# Side-chain swaps in a nanobody against a TY-Chap domain protein

The surface covered by the nanobody consists of one face of a helix near the C-terminus of the target sequence, the short tail that follows it, and the neighbouring strands and loops. It offers charged and polar side chains, a hydrophobic patch between helix and strands, and backbone groups available for hydrogen bonding. The target is a TY-Chap central domain-containing protein from Symbiobacterium, and the sequence used may represent a single domain.

Target sequence: MNKAEMYYEYLKEEGYVPRYDSDGDIVFKVEGLTYLLFASEDDEPFFRLCLPNIWKVESAAERERALAAACRVNAEIKVVKLHLVEDNVWASVEMLIDPPEGFKPVFDRALKIVRLGAERFVSYMNTPVQ

Starting nanobody: EVQLLESGGGLVQPGGSLRLSCAASGFTFDDYAMSWVRQAPGKGPEWVSGISFDGEYTYYAASVKGRFTISRDNSKNTLYLQMNSLRAEDTAVYYCARLVFGGSGLRDDPRGQGTLVTVSS

Predicted starting complex, target first:
Amino acid sequence: MNKAEMYYEYLKEEGYVPRYDSDGDIVFKVEGLTYLLFASEDDEPFFRLCLPNIWKVESAAERERALAAACRVNAEIKVVKLHLVEDNVWASVEMLIDPPEGFKPVFDRALKIVRLGAERFVSYMNTPVQ
Amino acid sequence: EVQLLESGGGLVQPGGSLRLSCAASGFTFDDYAMSWVRQAPGKGPEWVSGISFDGEYTYYAASVKGRFTISRDNSKNTLYLQMNSLRAEDTAVYYCARLVFGGSGLRDDPRGQGTLVTVSS
Repeated sequence: MNKAEMYYEYLKEEGYVPRYDSDGDIVFKVEGLTYLLFASEDDEPFFRLCLPNIWKVESAAERERALAAACRVNAEIKVVKLHLVEDNVWASVEMLIDPPEGFKPVFDRALKIVRLGAERFVSYMNTPVQ
Repeated sequence: EVQLLESGGGLVQPGGSLRLSCAASGFTFDDYAMSWVRQAPGKGPEWVSGISFDGEYTYYAASVKGRFTISRDNSKNTLYLQMNSLRAEDTAVYYCARLVFGGSGLRDDPRGQGTLVTVSS
């Protein structure tokens, strides 16, 4: 059973509804949010769980705000990484786990951490327009 | 049809307390993290506090930490802000905000009219 198959079966066992995307990575929903679980076979210990595209950056000024907010969240919350992928902000939890099945006891916490980072980032970005 | 209705503001003396409420409708409240933002007269908006969708995690601006408590009751679709030890600099219109992923955020989601808190002798 390769890493992708192990992730997929674990998610099914835990009551999620996973599917493979066109790249062979795993997509699943929790509470209306779409998560991406990367299944790189080239780097067996690498675990990466993401909330992609949580904020679309539409200007240079907004990019500066987003970078500042991301840096703030990254300093405040363990393990989570808020980062840009082109014009979109992603929240990611990345870990080196050996053997790969060692993700199971920390998965629920990783899921909460990535969502927490995304929520806090958006909270800092969302202010009322005067 | 998302609606947020802030209430509970008023005039209070320094050192006093107020509890703000935000009644939410038109969406599944317990799917969303929420925040409070305030805007003092003549100033830009200031983030005050945030709370996770399930209420497990709360976060505060340094200026209010230890004095304000954010909470939510998902069974009543209501967000709260308990404000203690109020100071003149807390005078502002307070808004609640739903935290939405996937867009620029600020201009796409409705805001309420806010509730005015005035802290004055």

Residues are numbered sequentially along each chain, without an antibody numbering scheme. All structures and binding effects described here are computed and would have to be confirmed by experiment.

In the starting model, CDR1 and CDR2 lie along the target helix, with binder Glu56 forming a salt bridge to target Lys112. CDR3 places Phe101 in the hydrophobic patch, while framework residues cover the end of the helix and the tail. Each trial is compared with the baseline, the best design up to that point.

## Trial 1: Val100Trp + Arg107Ala

Val100Trp + Arg107Ala is predicted to weaken binding greatly. In the baseline, binder Val100 only grazes target Ile54 and Val122, and binder Arg107 has no consistent partner. The variant cannot be placed reliably on the target, and these sparse contacts do not explain why. A bulky indole or the loss of arginine may alter the shape of CDR3. Neither swap is kept.

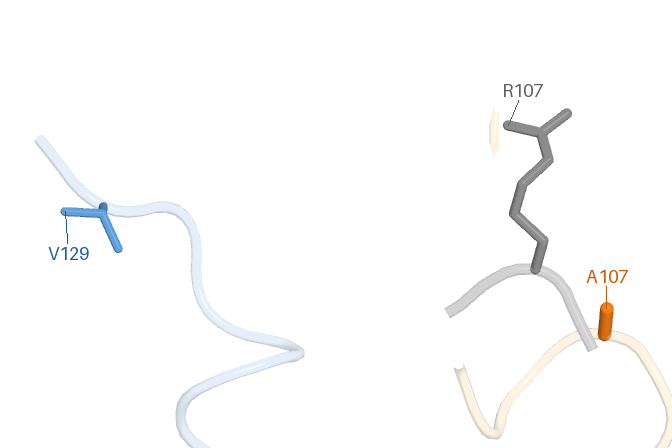
Arg107Ala near target Val129, with the old side chain in gray, the new one in orange and the target in blue. Each close-up shows one of several predicted models, with close polar atoms joined by dashes; the discussion ignores those that don't recur across predictions.

## Trial 2: Leu99Glu + Gly102Phe

The calculation strongly disfavors Leu99Glu + Gly102Phe, and the baseline stands. In CDR3, Leu99 rests against target Val122, Ser123 and Asn126, while Gly102 makes a main-chain hydrogen bond with target Ile54. No dependable binding mode emerges for the variant. Partly burying a carboxylate could be costly, as could fitting a ring where glycine approaches the strand, but the two effects cannot be separated.

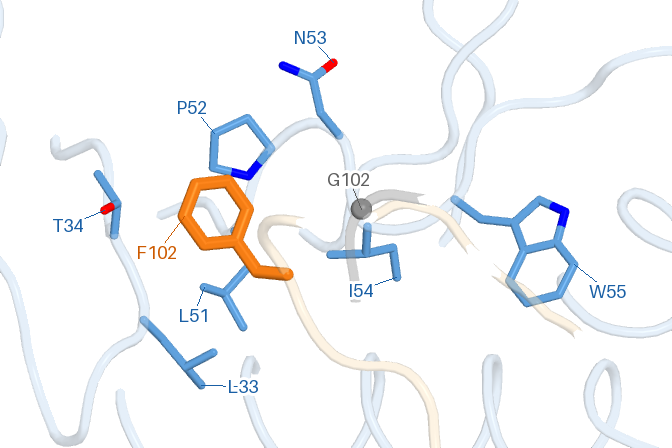
Gly102Phe superimposed on the baseline pose, beside target Leu33, Thr34 and Leu51 to Trp55.

## Trial 3: Asp31Glu + Tyr59Trp

Predicted affinity increases with Asp31Glu + Tyr59Trp, and both swaps enter the baseline. Position 31 in CDR1 keeps its backbone hydrogen bond to target Arg115. In CDR2, Tyr59 lies against target Arg120, whereas Trp59 extends across target Leu116, Glu119, Arg120, Ser123 and Tyr124. It also hydrogen-bonds to target Ser123, while binder Trp47 loses its bond to that residue. An indole can span adjacent helical turns and donate a hydrogen bond, which may account for the gain, although this trial does not isolate either swap.

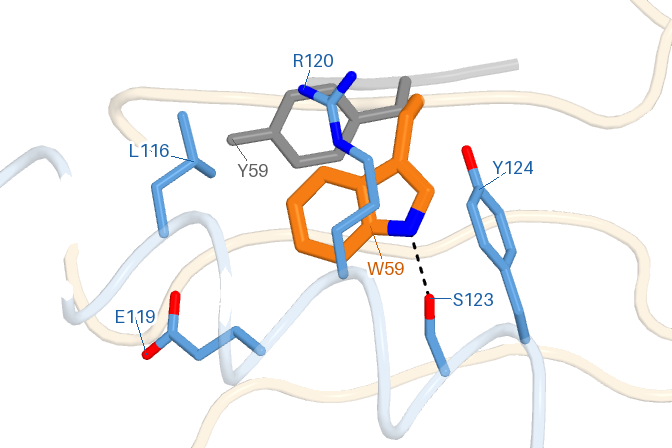
Tyr59Trp with target Leu116, Glu119, Arg120, Ser123 and Tyr124.

## Trial 4: Phe101Met + Asp108Leu

Phe101Met + Asp108Leu is expected to give a stronger binder and is carried forward. Binder Phe101 contacts target Leu33, Ile54, Ala118, Glu119 and Val122, of which methionine retains only Leu33. Further along CDR3, Leu108 meets target Asn126, where aspartate has no stable contact.

The nanobody also settles differently. Its framework Glu46 takes over from Pro45 against target Pro128, and its Trp47 hydrogen-bonds to target Ser123 and, backbone to backbone, to target Asn126. Binder Trp59 leaves target Tyr124, and binder Leu99 leaves target Ser123. Binder Leu106 now occupies part of the hydrophobic patch. The benefit may come from this overall rearrangement and cannot be assigned to one swap.

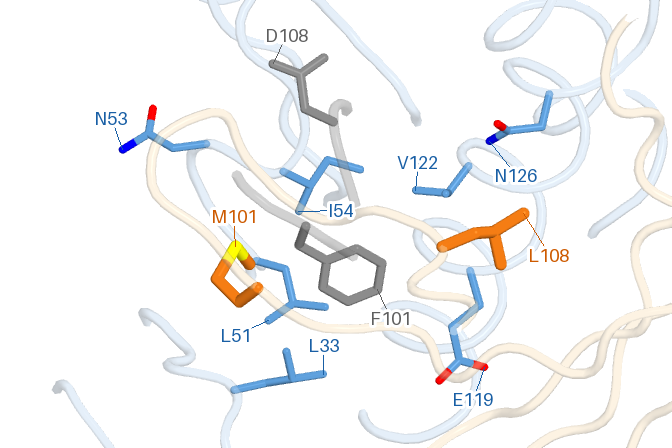
Phe101Met + Asp108Leu with target residues including Leu33, Ile54, Val122 and Asn126.

## Trial 5: Ala33Arg + Gly105Val

Ala33Arg + Gly105Val ranks far worse and is discarded. Ala33 in CDR1 sits against target Glu119, and Gly105 in CDR3 skims target Asn53, Ile54 and Trp55. The variant has no trustworthy docked structure. Although arginine complements glutamate in charge, it may not fit a space occupied by a methyl group. Valine could also restrict a turn that relies on the flexibility of glycine.

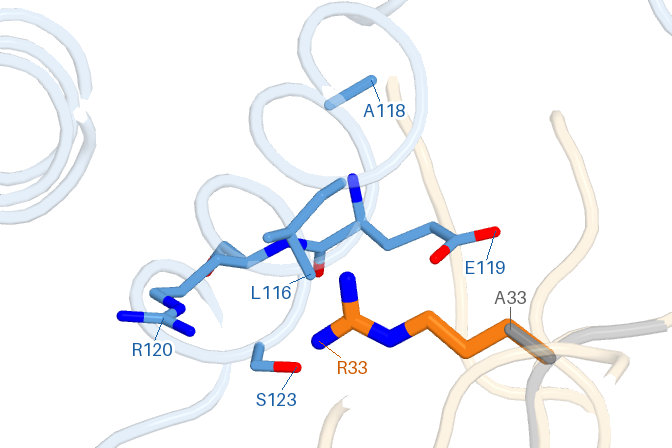
Ala33Arg overlaid on the baseline pose, with target Leu116, Ala118, Glu119, Arg120 and Ser123.

## Trial 6: Glu56Asp

Glu56Asp leaves predicted affinity essentially unchanged, so the baseline keeps glutamate. Shortening this CDR2 side chain by a methylene reduces its salt bridge with target Lys112 to a marginal contact. The bridge therefore appears to contribute little, as is common for ion pairs that compete with water.

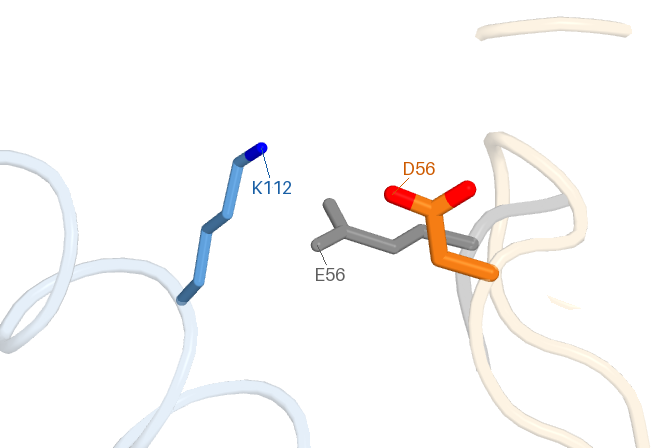
Glu56Asp beside target Lys112.

## Trial 7: Glu56Asp + Trp59Tyr

With Glu56Asp + Trp59Tyr, predicted affinity decreases sharply, and the pair is dropped. Binder Asp56 has no lasting contact with the target. Binder Tyr59 lies on target Arg115 and Leu116, giving up the tryptophan's contacts with target Glu119, Arg120 and Ser123. As the nanobody moves, its Ser35 and Trp47 gain hydrogen bonds to target Glu119, but its Ala33 leaves that residue and its Glu31 loses the bond to target Arg115. Since Glu56Asp alone is neutral, the comparison points to the loss of tryptophan, at least in this background.

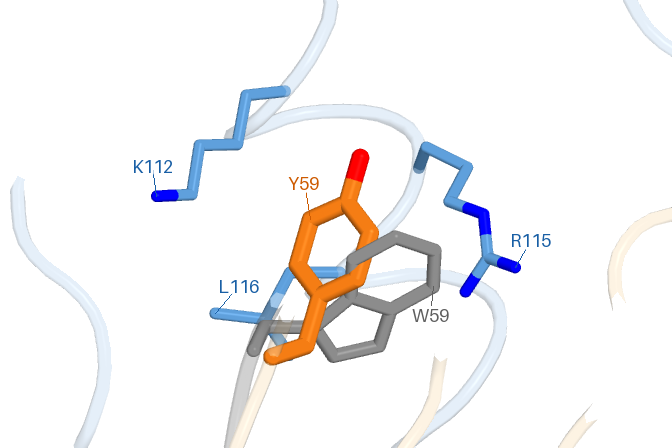
Trp59Tyr with target Lys112, Arg115 and Leu116, the baseline binder superimposed on the new pose.

## Trial 8: Arg107Asn

Arg107Asn is disfavored by the calculation and is not retained. In the current baseline, Arg107 of CDR3 lies against target Trp55, whereas asparagine only brushes target Trp55 and Val122. The adjacent binder Leu106 also exchanges its packing against target Ile54 for Glu119. Arginine's long chain and flat, cationic end suit an aromatic partner, and asparagine is probably too short to substitute.

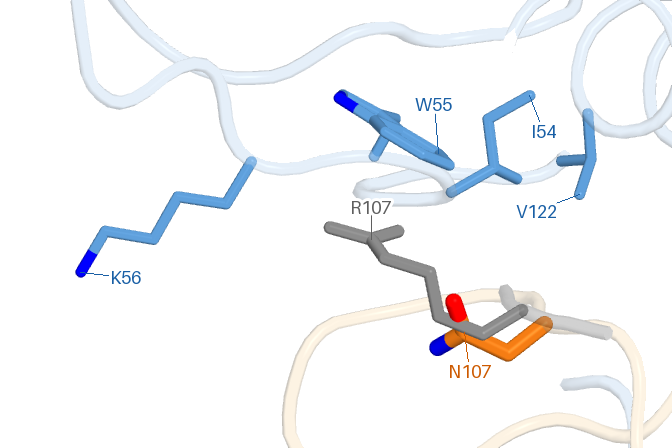
Arg107Asn with target Ile54, Trp55, Lys56 and Val122.

## Trial 9: Leu106Asp

Leu106Asp is predicted to weaken binding, so leucine stays. Binder Leu106 pairs its backbone with that of target Ile54 and nestles among target Ile54, Ala118 and Val122. Aspartate maintains none of these contacts, presumably because a carboxylate is poorly suited to a nonpolar patch.

In the altered pose, binder Met101 reaches target Ala118 and Glu119, and binder Gly102 takes over the bond to target Ile54. This compensation seems incomplete, as hydrogen bonds from binder Trp47 to target Ser123 and from binder Ser104 to target Lys56 are lost.

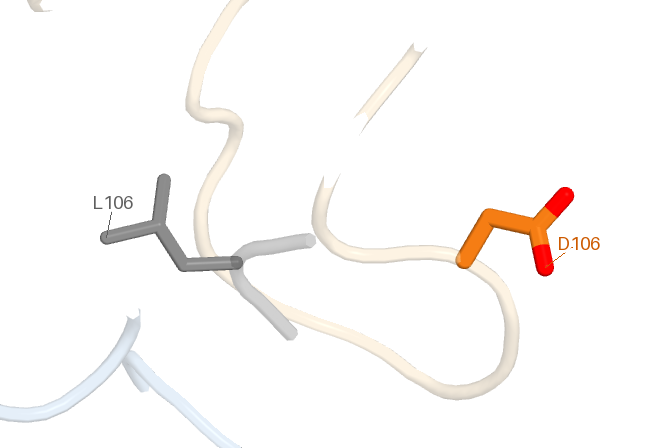
Leu106Asp, with the baseline binder overlaid on the new pose and no target residue near enough to draw.

## Trial 10: Leu99Lys

The Leu99Lys variant is expected to be a much weaker binder and is set aside. Binder Leu99 contacts target Glu119 and Val122, while the lysine variant cannot be docked with confidence. The nearby glutamate might seem an attractive partner, but the cost of removing water from the lysine probably outweighs any pairing. Poor tolerance of charge here would also be consistent with the glutamate in trial 2.

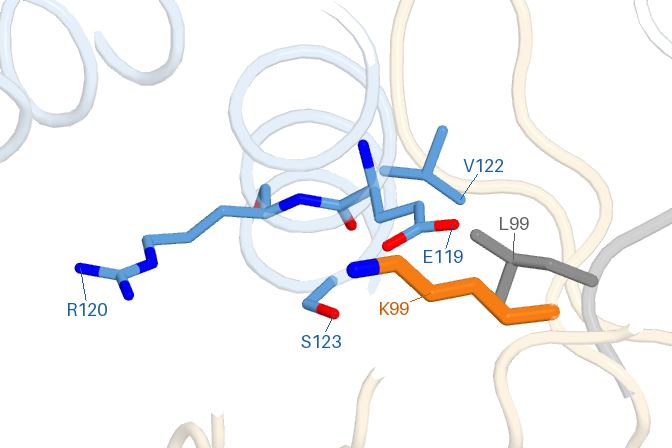
Leu99Lys placed on the baseline pose, with target Glu119, Arg120, Val122 and Ser123.

## Trial 11: Tyr32Gln

Tyr32Gln ranks about level with the baseline, which keeps tyrosine. Both side chains at this CDR1 position make only glancing contact with target Arg115, suggesting that the ring adds little to the interface.

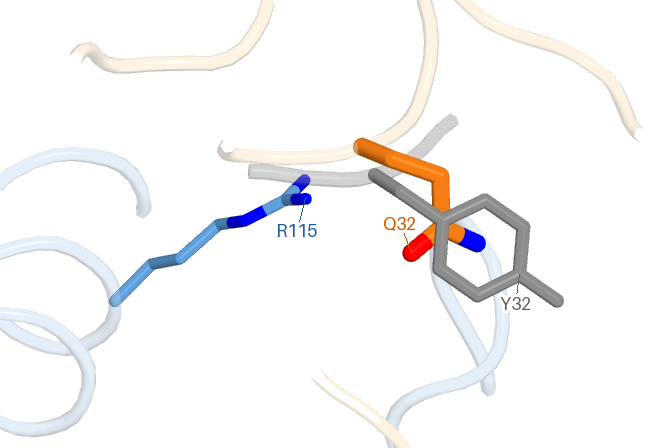
Tyr32Gln next to target Arg115.

## Trial 12: Met101His + Arg107Leu

Predicted affinity decreases with Met101His + Arg107Leu, and neither swap is adopted. The packing of binder Met101 against target Leu33 gives way to faint histidine contacts with target Gly32 and Leu33. Binder Leu107 loses the arginine's contact with target Trp55 and scarcely reaches target Val122. Histidine is more polar and less flexible than methionine, and leucine lacks arginine's length and charge, so either could contribute.

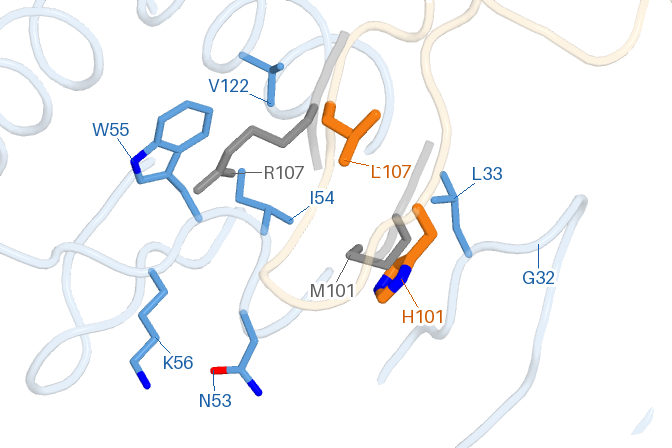
Met101His + Arg107Leu with target residues including Gly32, Leu33, Trp55 and Val122.

## Trial 13: Trp59Tyr + Gly105Pro

Trp59Tyr + Gly105Pro is heavily disfavored by the calculation, leaving the baseline in place. The swaps remove the binder's broad indole from the helix and stiffen CDR3 where it passes target Asn53, Ile54 and Trp55. The variant's placement is too uncertain to define new contacts, and either change could be responsible.

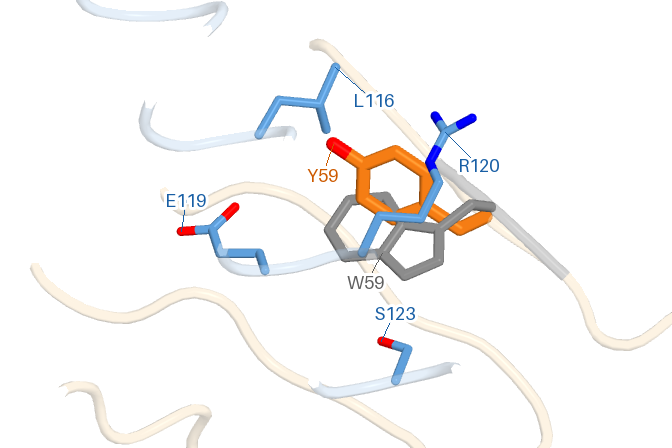
Trp59Tyr superimposed on the baseline pose, with target Leu116, Glu119, Arg120 and Ser123.

## Trial 14: Phe53Tyr

Phe53Tyr has no appreciable effect on predicted binding and is not carried forward. Either ring at this CDR2 position rests on target Glu31 and Arg115, so the hydroxyl seems to be tolerated without benefit. Elsewhere, binder Trp47 adds a contact with target Thr127.

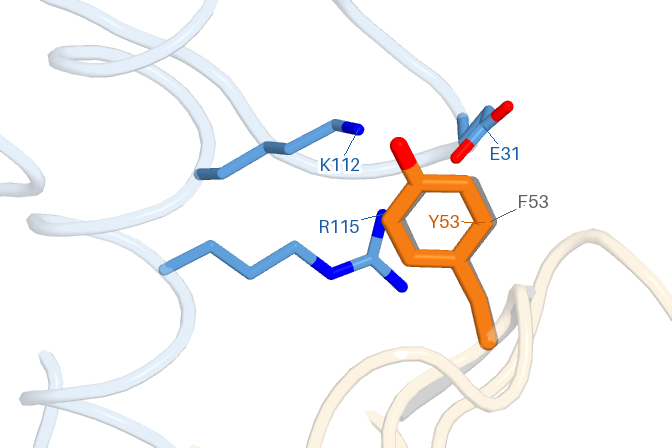
Phe53Tyr with target Glu31, Lys112 and Arg115.

## Trial 15: Trp59Tyr + Arg107Glu

Trp59Tyr + Arg107Glu is predicted to weaken binding severely and is rejected. Binder Tyr59 hydrogen-bonds to target Arg120 and contacts target Arg120, Ser123 and Tyr124, but lacks the tryptophan's reach to Leu116 and Glu119 and its bond to Ser123. Binder Glu107 disengages from target Trp55.

Despite new contacts, including binder Tyr32 with target Glu31, framework Glu46 and Trp47 lose their hold on target Pro128 and Ser123, respectively. Earlier trials suggest that both swaps could carry a cost.

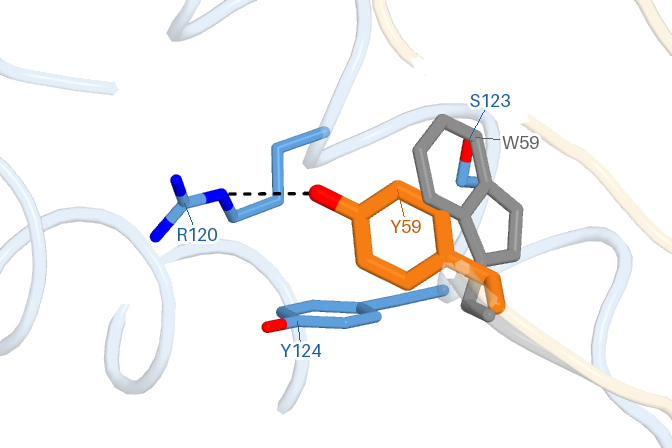
Trp59Tyr with target Arg120, Ser123 and Tyr124, the baseline binder overlaid on the new pose.

## Trial 16: Leu99Tyr

Leu99Tyr is predicted to strengthen binding and joins the baseline. Binder Tyr99 preserves the leucine's contacts with target Glu119 and Val122 and adds a hydrogen bond to target Ser123, which binder Trp47 relinquishes. Binder Leu106 shifts its packing from target Ile54 to Glu119. Tyrosine probably suits this site because it supplies nonpolar surface and a polar group without the charge of lysine or glutamate.

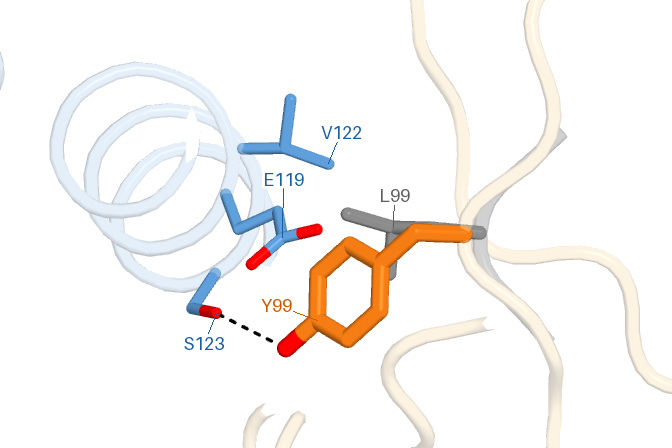
Leu99Tyr with target Glu119, Val122 and Ser123.

## Asp31Glu + Tyr59Trp + Leu99Tyr + Phe101Met + Asp108Leu

The best design combines the swaps from trials 3, 4 and 16. It ranks far better than the starting nanobody, and its interface is predicted with confidence.

Final nanobody: EVQLLESGGGLVQPGGSLRLSCAASGFTFDEYAMSWVRQAPGKGPEWVSGISFDGEYTWYAASVKGRFTISRDNSKNTLYLQMNSLRAEDTAVYYCARYVMGGSGLRLDPRGQGTLVTVSS

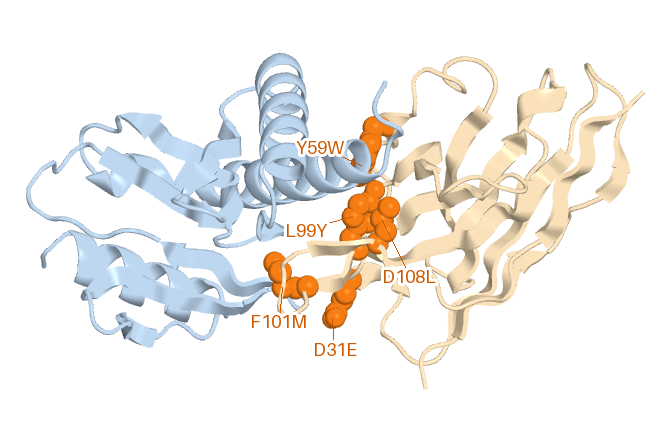
The final complex, with the target in pale blue, the binder in pale orange and side chains that differ from the start as orange spheres.

Along the target helix, the predictions favor uncharged aromatic residues that both pack and hydrogen-bond: binder Trp59 and Tyr99, each bonded to target Ser123. Toward the strands, they favor a hydrophobic Leu106 in the binder and the long, cationic Arg107 against target Trp55, supported by main-chain bonds from CDR3 to target Ile54 and Lys56. Nonpolar Met101 and Leu108 in the binder are favored as a pair, while its Glu31 has no demonstrated benefit of its own. Binder positions 32, 53 and 56 tolerate the single swaps tried.

The calculations argue against a charge at binder position 99, an acid at 106, a return to tyrosine at 59 and shorter side chains at 107. Enlarging binder Ala33, Val100, Gly102 or Gly105 also appears risky, although that evidence comes only from paired swaps.